User: How can a small helical protein cover a surface that mixes oily and charged side chains, when burying the first is favorable and stripping water from the second is costly? My target is an integrase from Solanaceae, possibly a single domain of it.

Target sequence: MAAPPIFQEGASLTRPPFFNGKYYGWWKNRMMDFIIAENYDLWNVVMDGPIIPTKLGADGTVLPKGRLELTPENKIALQNNAKAKNILICGLGPDEYNRISSCSTAKEIWDTLQTAHEGMSQMKKCKIDYLNRKYELFRMKDGETIQEMHSRFTSIIDEMDSLGE

Starting minibinder, 88 residues: SSAEKVERLEAYMGAKVAARQARRFIASDDEDDQEIGVELLLNAMDAVRRNGGEVPQSLYDRFAEEPLAVADEFIAVVIGIIRRVLAE

Co-folded model of the target and the binder:
Amino acid sequence: MAAPPIFQEGASLTRPPFFNGKYYGWWKNRMMDFIIAENYDLWNVVMDGPIIPTKLGADGTVLPKGRLELTPENKIALQNNAKAKNILICGLGPDEYNRISSCSTAKEIWDTLQTAHEGMSQMKKCKIDYLNRKYELFRMKDGETIQEMHSRFTSIIDEMDSLGE
Amino acid sequence: SSAEKVERLEAYMGAKVAARQARRFIASDDEDDQEIGVELLLNAMDAVRRNGGEVPQSLYDRFAEEPLAVADEFIAVVIGIIRRVLAE
């Protein structure tokens, strides 16, 4: 169950999946898995936005902390946004980078790419889900040998070819 | 033969069927069909890898630019994997 994300380059899991503007749905899922595998707190920042360290002002007002007021925990939280942004940016080709070049947070980058590229209709998604379930439900039958199962699958494929499915 | 062997064969045979269907969608003139086909192909490749089959990294590097060729090569890879497991 520790199978690596499928679009990782080379023999290493250290490179984010690359996006050049095509197959956004596939890339989005792989980038999500990559970020989660790196650190779930980074994924939380992508989804929810950065955690802004705050303090209580003299009148009870909530104020952002200054640089010298940050705890080690505050610094880690700010670093999470920077890390998430860098992972996303490293995965983008030039045209996509230009699209998000004015974004200031990892959440902004993620949402901007989603808005620009989320175009798969509900009907197309349903068709993909149906086809995936159809083929994932193949099981060896009770009393069937492995050779009998293989022969049955071969017959299914031959039937599909003759029907043009 | 163990339950693990059966589970692997089920996954590989299912992936072969899915990849042949994916190829038909990829070969279509319709861009929406082509996208559906590429998604099915990638899911089939994932299923083989998750179940211990070797899918060459080159297929993942090339699917966006040569999806039909990748589909054909993947089907050949899966056929070889199934043959090896059946010959055990």
């Amino acid at each position: 169950m520790a199978a690596p994300p499928i679009f990782q380059e080379g023999a290493s899991l250290t490179r984010p999946p690359f996006f050049n503007g095509k197959y956004y749905g596939w890339w989005k899922n792989r980038m999500m898995d990559f970020i989660i595998a790196e650190n779930y707190d980074l994924w939380n920042v992508v989804m929810d936005g950065p955690i802004i360290p705050t303090k209580l002002g003299a009148d009870g007002t909530v104020l952002p902390k200054g640089r010298l007021e940050l705890t080690p925990e505050n610094k880690i939280a700010l670093q999470n946004n920077a890390k998430a942004k860098n992972i996303l940016i490293c995965g983008l080709g030039p045209d996509e980078y230009n699209r998000i070049s004015s974004c200031s947070t990892a959440k902004e980058i993620w949402d901007t790419l989603q808005t620009a590229h989320e175009g798969m209709s509900q009907m197309k998604k349903c068709k993909i889900d149906y086809l995936n379930r159809k083929y994932e439900l193949f099981r060896m039958k009770d009393g069937e040998t492995i050779q009998e199962m293989h022969s049955r699958f071969t017959s299914i494929i031959d039937e599909m070819d003759s029907l043009g499915e | 033969s163990s339950a693990e062997k059966v589970e692997r064969l089920e996954a590989y045979m299912g992936a072969k069927v899915a990849a042949r269907q994916a190829r038909r969608f990829i070969a279509s003139d319709d861009e929406d069909d082509q996208e559906i086909g590429v998604e099915l192909l990638l899911n089939a490749m994932d299923a083989v890898r998750r179940n211990g089959g070797e899918v060459p990294q080159s297929l993942y590097d090339r699917f966006a630019e040569e999806p039909l060729a990748v589909a054909d090569e993947f089907i050949a890879v899966v056929i070889g994997i199934i043959r090896r497991v059946l010959a055990e």

Expert: It has to match both shape and chemistry. All structures and binding changes here come from a computer model's assessment of predicted interfaces, not from measurement.

User: The first mutant is V17→M, in binder helix 1. The starting design has no reliable placement on the target, so valine's contacts are unknown. Does the change leave affinity intact?

Expert: Predicted affinity actually rises greatly. M17 nestles among target Y135, F138, F153, I156, I157 and M160. Long, flexible methionine probably fills a hydrophobic pocket that valine is too short to occupy. This becomes the best design so far.

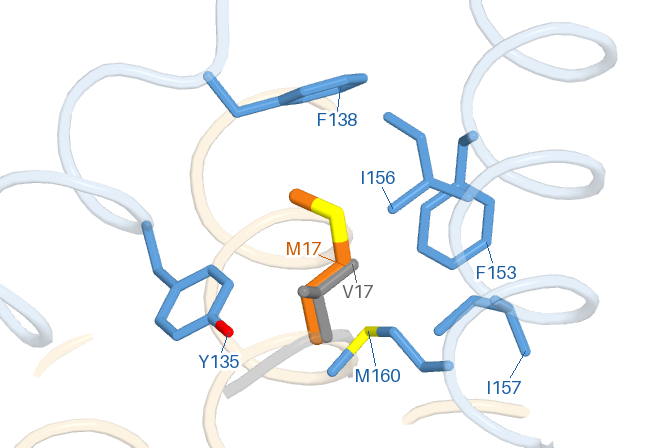
V17→M, with the old side chain gray, the new one orange, and target Y135, F138, F153, I156, I157 and M160 blue. These views use one predicted model apiece and draw its polar contacts as dashes; the text goes by what most predictions agree on, which may be fewer bonds.

User: Binder S2, in helix 1, has no lasting target contact. Gain, loss or no change from S2→E?

Expert: No real change is predicted. E2 only grazes target I146, so it seems too peripheral to matter. Serine stays.

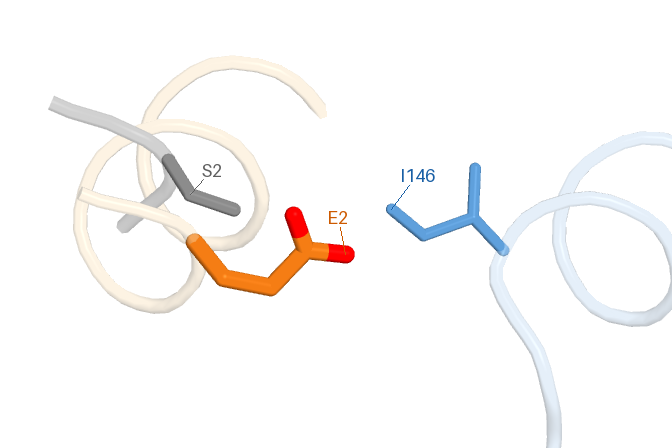
S2→E beside target I146.

User: Binder E10 in helix 1 meets target R139 and hydrogen-bonds to the M140 backbone. In helix 2, L40 rests on target L131, N132 and Y135, and R50 brushes target E136. A64 in helix 3 meets target Y23. Is binding better after E10→L, L40→V, R50→I and A64→K, or not?

Expert: Not. It is predicted to be much worse, and the binder moves. L10 meets target F138 and M149, V40 meets target I128, L131 and N132, I50 is free, and K64 skims target W26. Despite some new contacts, binder L9, M13 and K16 lose hydrophobic partners. Displacing helix 1 may be the cost, but no single change can be blamed.

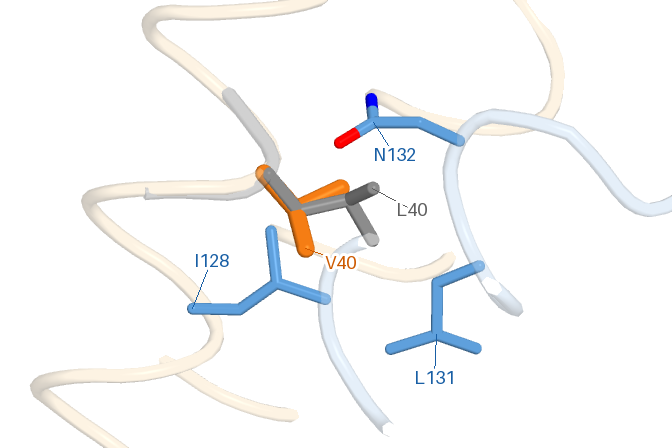
L40→V with target I128, L131 and N132, the old binder overlaid on the new pose.

User: Binder M17 fills its pocket, D46 in helix 2 brushes target W26, F63 in helix 3 lies against target Y23 and W26, and A69 in helix 4 has no steady partner. What's the verdict on M17→R, D46→N, F63→L and A69→E?

Expert: Unfavorable: much weaker predicted binding, in a shifted pose. R17 retains only target Y135 and L63 only target W26, while N46 and E69 are unengaged. A charge in the oily pocket is a plausible cause, though not an isolated one.

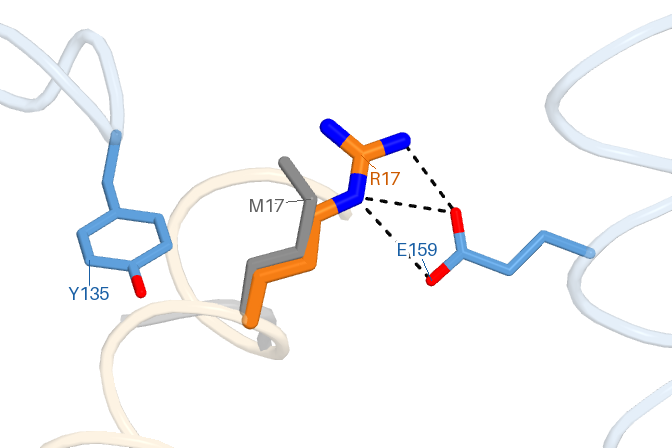
M17→R with target Y135 and E159, the old binder overlaid on the new pose.

User: Binder Q21, in helix 1, leans on target Y135 and hydrogen-bonds to it. Is Q21→E expected to keep, gain or lose binding?

Expert: Likely to lose a great deal, with no dependable pose left. Glutamate adds a charge and gives up the amide's hydrogen-bond donor, which may matter in this particular sequence, but there are no contacts to confirm it.

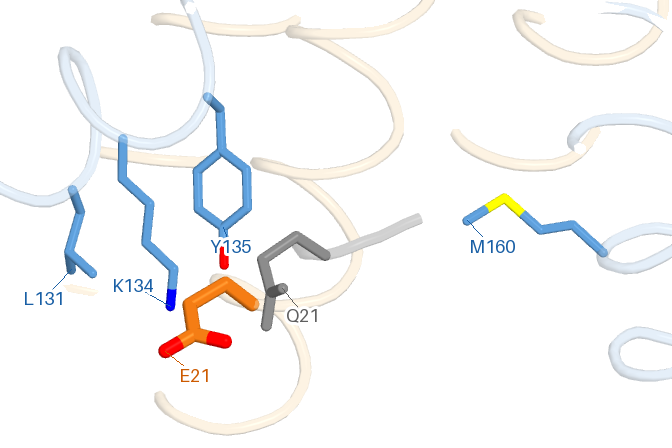
Q21→E with target L131, K134, Y135 and M160.

User: In binder helix 1, L9 touches target I146 and M149, R24 hydrogen-bonds to the target's M160 backbone, and F25 covers target K127 and L131. E35 in helix 2 touches target M120 and salt-bridges to K124. Do L9→F, R24→K, F25→K and E35→K leave affinity intact?

Expert: No, computed affinity drops sharply, and the binder's placement becomes uncertain. The new lysines may repel target K124 and K127, or F9 may crowd its neighbors. These effects cannot be separated.

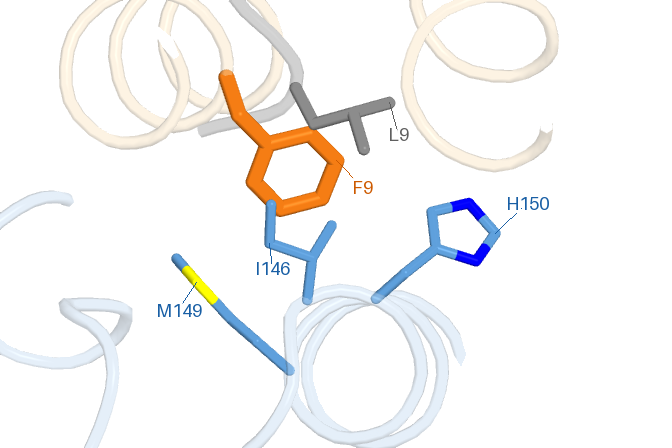
L9→F with target I146, M149 and H150.

User: Binder K16 lies along target F153 and I157, next to binder M17 in the pocket. Gain, loss or no change from K16→S with M17→R?

Expert: A large predicted loss, without a credible pose. Both mutants carrying R17 fare badly, consistent with a penalty for burying charge, although neither tests it alone.

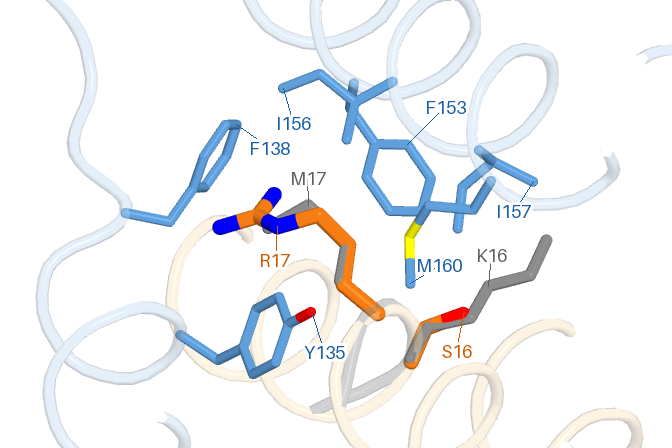
K16→S and M17→R overlaid on the earlier pose, with target Y135, F138, F153, I156, I157 and M160.

User: Binder A18 in helix 1 touches target Y135, and N43 in helix 2 hydrogen-bonds to target N132. Is binding better after A18→V and N43→F, or not?

Expert: Not. Modelled binding is far worse, and no clear arrangement emerges. Both changes add bulk, and phenylalanine cannot replace the hydrogen bond, so either could be responsible.

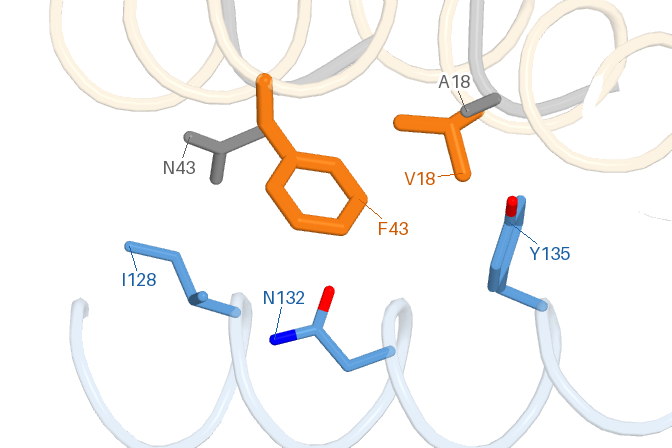
A18→V and N43→F with target I128, N132 and Y135.

User: Binder V6, in helix 1, sits against target M140 and I146. What's the verdict on V6→I?

Expert: Unfavorable: far weaker predicted binding, with no trustworthy pose. Isoleucine adds just one carbon. The fit may be tight, but the contacts do not explain so large an effect.

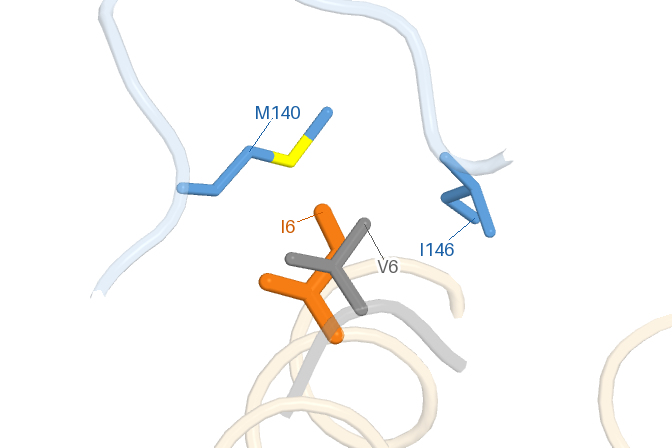
V6→I with target M140 and I146.

User: Binder E10 holds target R139 and M140, M17 fills the pocket, E35 pairs with target K124, and L86 in helix 4 touches target H150. Should E10→A, M17→L, E35→I and L86→V together keep, gain or lose binding?

Expert: They are expected to lose heavily, and the binder cannot be placed reliably. Removing both glutamates' polar interactions could contribute, as could branched leucine fitting the pocket differently.

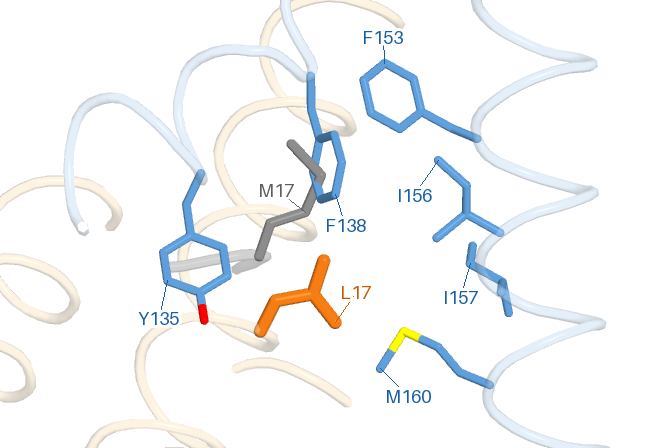
M17→L with target Y135, F138, F153, I156, I157 and M160.

User: Binder L42, in helix 2, rests against target W26. Does L42→E leave affinity intact?

Expert: No, predicted affinity falls steeply. E42 finds no steady partner and the binder shifts, losing contacts from its R24, I36 and V38 to target M160, K127 and Y23, respectively. A carboxylate probably cannot replace leucine's nonpolar packing. The best design so far still carries only V17→M.

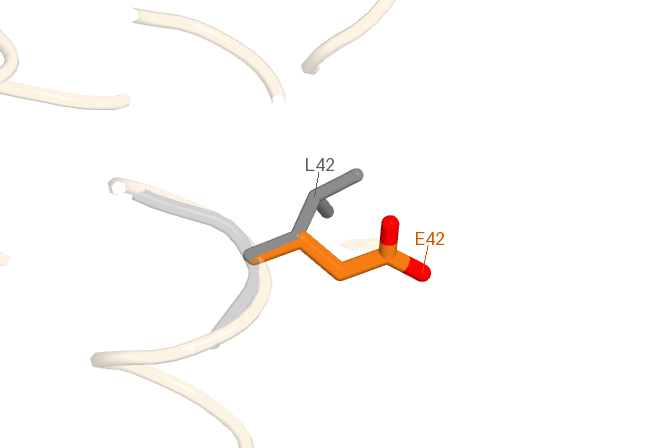
L42→E, with the old binder overlaid on the new pose and no target residue near enough to draw.

User: Binder K16 touches target F153 and I157, and binder Q21 hydrogen-bonds to target Y135. Gain, loss or no change from K16→S with Q21→E?

Expert: A predicted gain, making this the best design so far. S16 still touches target F153, while E21 hydrogen-bonds to target Y135 and reaches L131. Binder R20 takes over target I157 from M17, and binder I79 gains target F153, although binder R24 loses its hydrogen bond.

Since Q21→E alone does very badly, its effect depends on position 16. Perhaps the smaller serine lets helix 1 settle in a way that accommodates glutamate. Both changes carry forward.

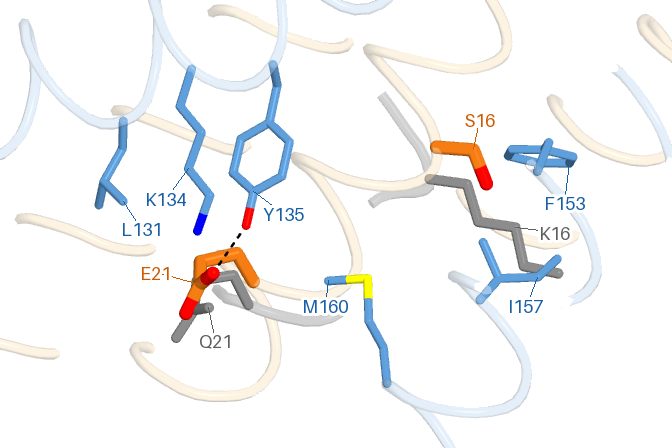
K16→S and Q21→E with target L131, K134, Y135, F153, I157 and M160.

User: Binder L9 now rests on target M149. Is binding better after L9→D, or not?

Expert: Not. It is predicted to be worse. D9 hardly reaches target M149, and binder K5 loses target I146. Short, charged aspartate seems a poor match for this oily patch.

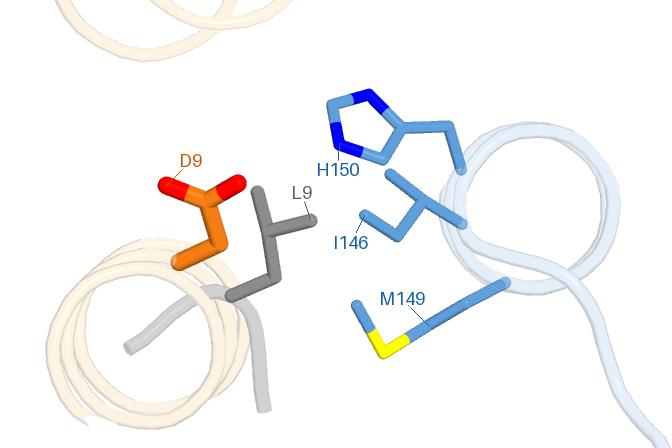
L9→D with target I146, M149 and H150.

User: Binder L40 now contacts target L131 and N132. What's the verdict on L40→F?

Expert: Unfavorable: weaker computed binding. F40 adds target Y135, and other contacts appear, but binder N43 loses its hydrogen bond to target N132, and binder F25 leaves target K127. The larger ring may disrupt more than it contributes.

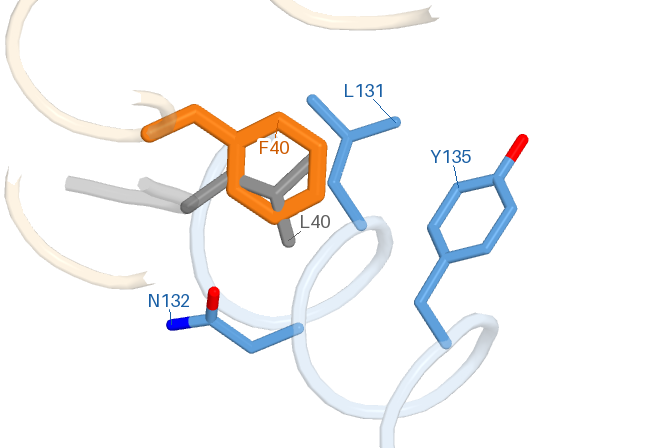
L40→F with target L131, N132 and Y135.

User: Binder F25 covers target K127 and L131, and E39 in helix 2 lies against target I128. Is F25→L with E39→I expected to keep, gain or lose binding?

Expert: Likely to keep it. I39 retains the same partner, while L25 only skims the ring's former neighbors. Binder D33 gains a salt bridge to target K127, and binder E21 loses its hydrogen bond to target Y135. These effects may cancel, and neither change is adopted here.

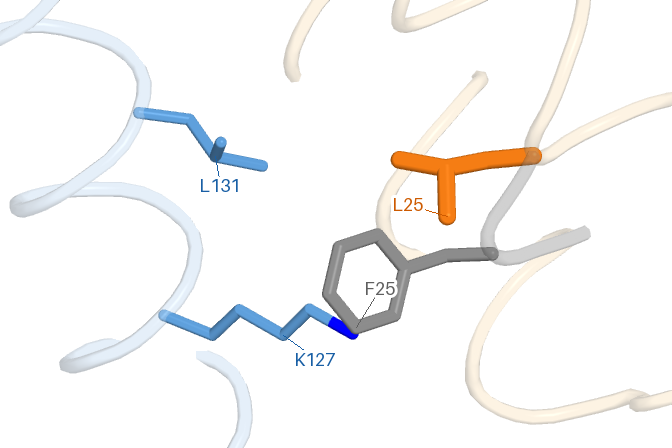
F25→L with target K127 and L131.

User: Does E39→I alone, at that contact with target I128, leave affinity intact?

Expert: Yes, predicted affinity is about the same. Isoleucine also lies against target I128, suggesting that either side chain's carbons suffice. E39 stays.

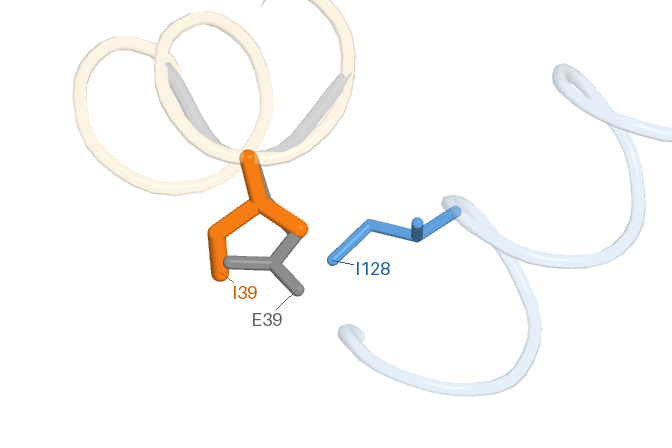
E39→I with target I128, the old binder overlaid on the new pose.

User: Binder E21 touches target L131 and hydrogen-bonds to Y135, and I82 in helix 4 meets target F153. Binder Y60 in helix 3 and E66 in a loop lack steady partners. Gain, loss or no change from E21→P, Y60→Q, E66→Y and I82→L?

Expert: A predicted loss. P21 keeps only its packing against target Y135, and Q60 and Y66 remain free. Target F153 retains binder L82 but loses binder I79. Proline is a reasonable suspect, since it removes a hydrogen bond and strains helices, but it is not tested alone.

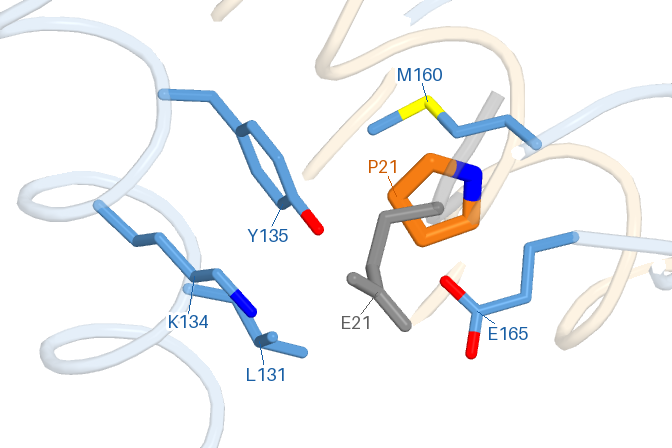
E21→P with target L131, K134, Y135, M160 and E165.

User: Binder S2 is free, F25 covers target K127 and L131, F63 touches target W26, and I79 in helix 4 meets target F153. Is binding better after S2→E, F25→L, F63→R and I79→D, or not?

Expert: Better, yes, by prediction, and all four are kept. R63 lies against target R99 and hydrogen-bonds to its backbone, while E2, L25 and D79 make only glancing contacts. Binder R20 gains target D161, and binder D33 salt-bridges to target K127. S2→E and F25→L look neutral in earlier mutants, so the new bond from R63 may matter, but the credit belongs to the set.

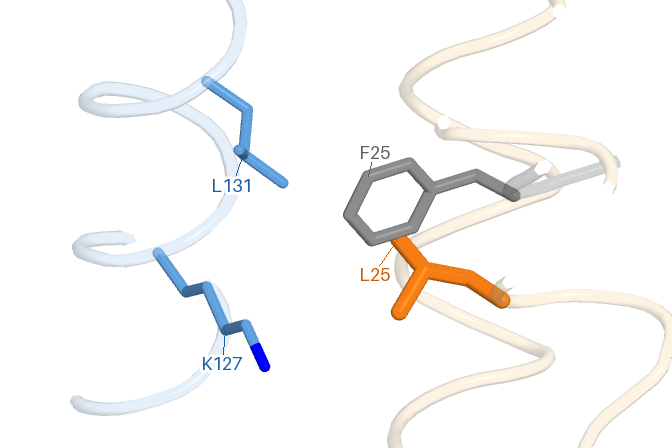
F25→L beside target K127 and L131.

User: Which design is best overall?

Expert: That last mutant, which is predicted to bind far better than the start. It carries S2→E, K16→S, V17→M, Q21→E, F25→L, F63→R and I79→D.

Final sequence: SEAEKVERLEAYMGASMAAREARRLIASDDEDDQEIGVELLLNAMDAVRRNGGEVPQSLYDRRAEEPLAVADEFIAVVDGIIRRVLAE

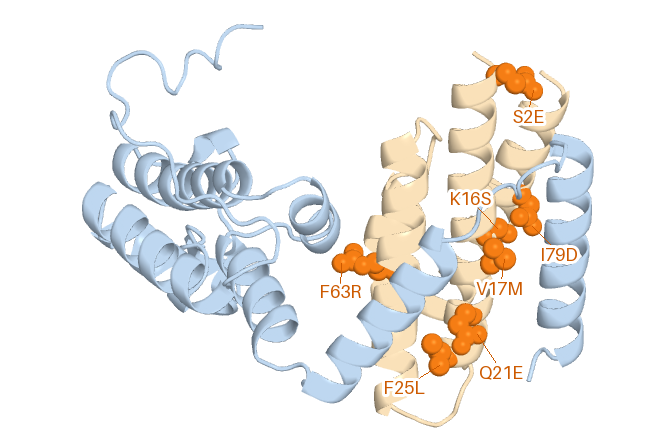
The final complex, with the target pale blue, the binder pale orange, and side chains that differ from the start as orange spheres.

User: What does this target want from a binder?

Expert: The predictions chiefly favor a hydrophobic face on helix 1. Methionine at 17 fills the pocket of target Y135, F138, F153, I156 and M160, while binder V6, L9 and M13 extend the cover toward target M140, I146 and M149. A small serine at 16 and glutamate at 21 are favored as a pair. Helix 2 does best with leucine at 40 and 42, although L42 meets target R99 in the final model instead of W26.

Around that core, the predictions favor matched polar partners. In the final model, binder R20 pairs with target D161, binder D32 and E35 with target K124, and binder D33 with target K127. Binder E10, N43 and R63 hydrogen-bond to target M140, N132 and R99, respectively. None of these is tested alone. Binder positions 2, 25 and 39 appear more tolerant.

The predictions argue against acidic residues at binder positions 9 and 42, extra bulk at 6 and 40, and E21 while K16 remains. Less certainly, since other changes accompany them, they disfavor arginine at 17, proline at 21, phenylalanine at 43 and lysines facing the target's own.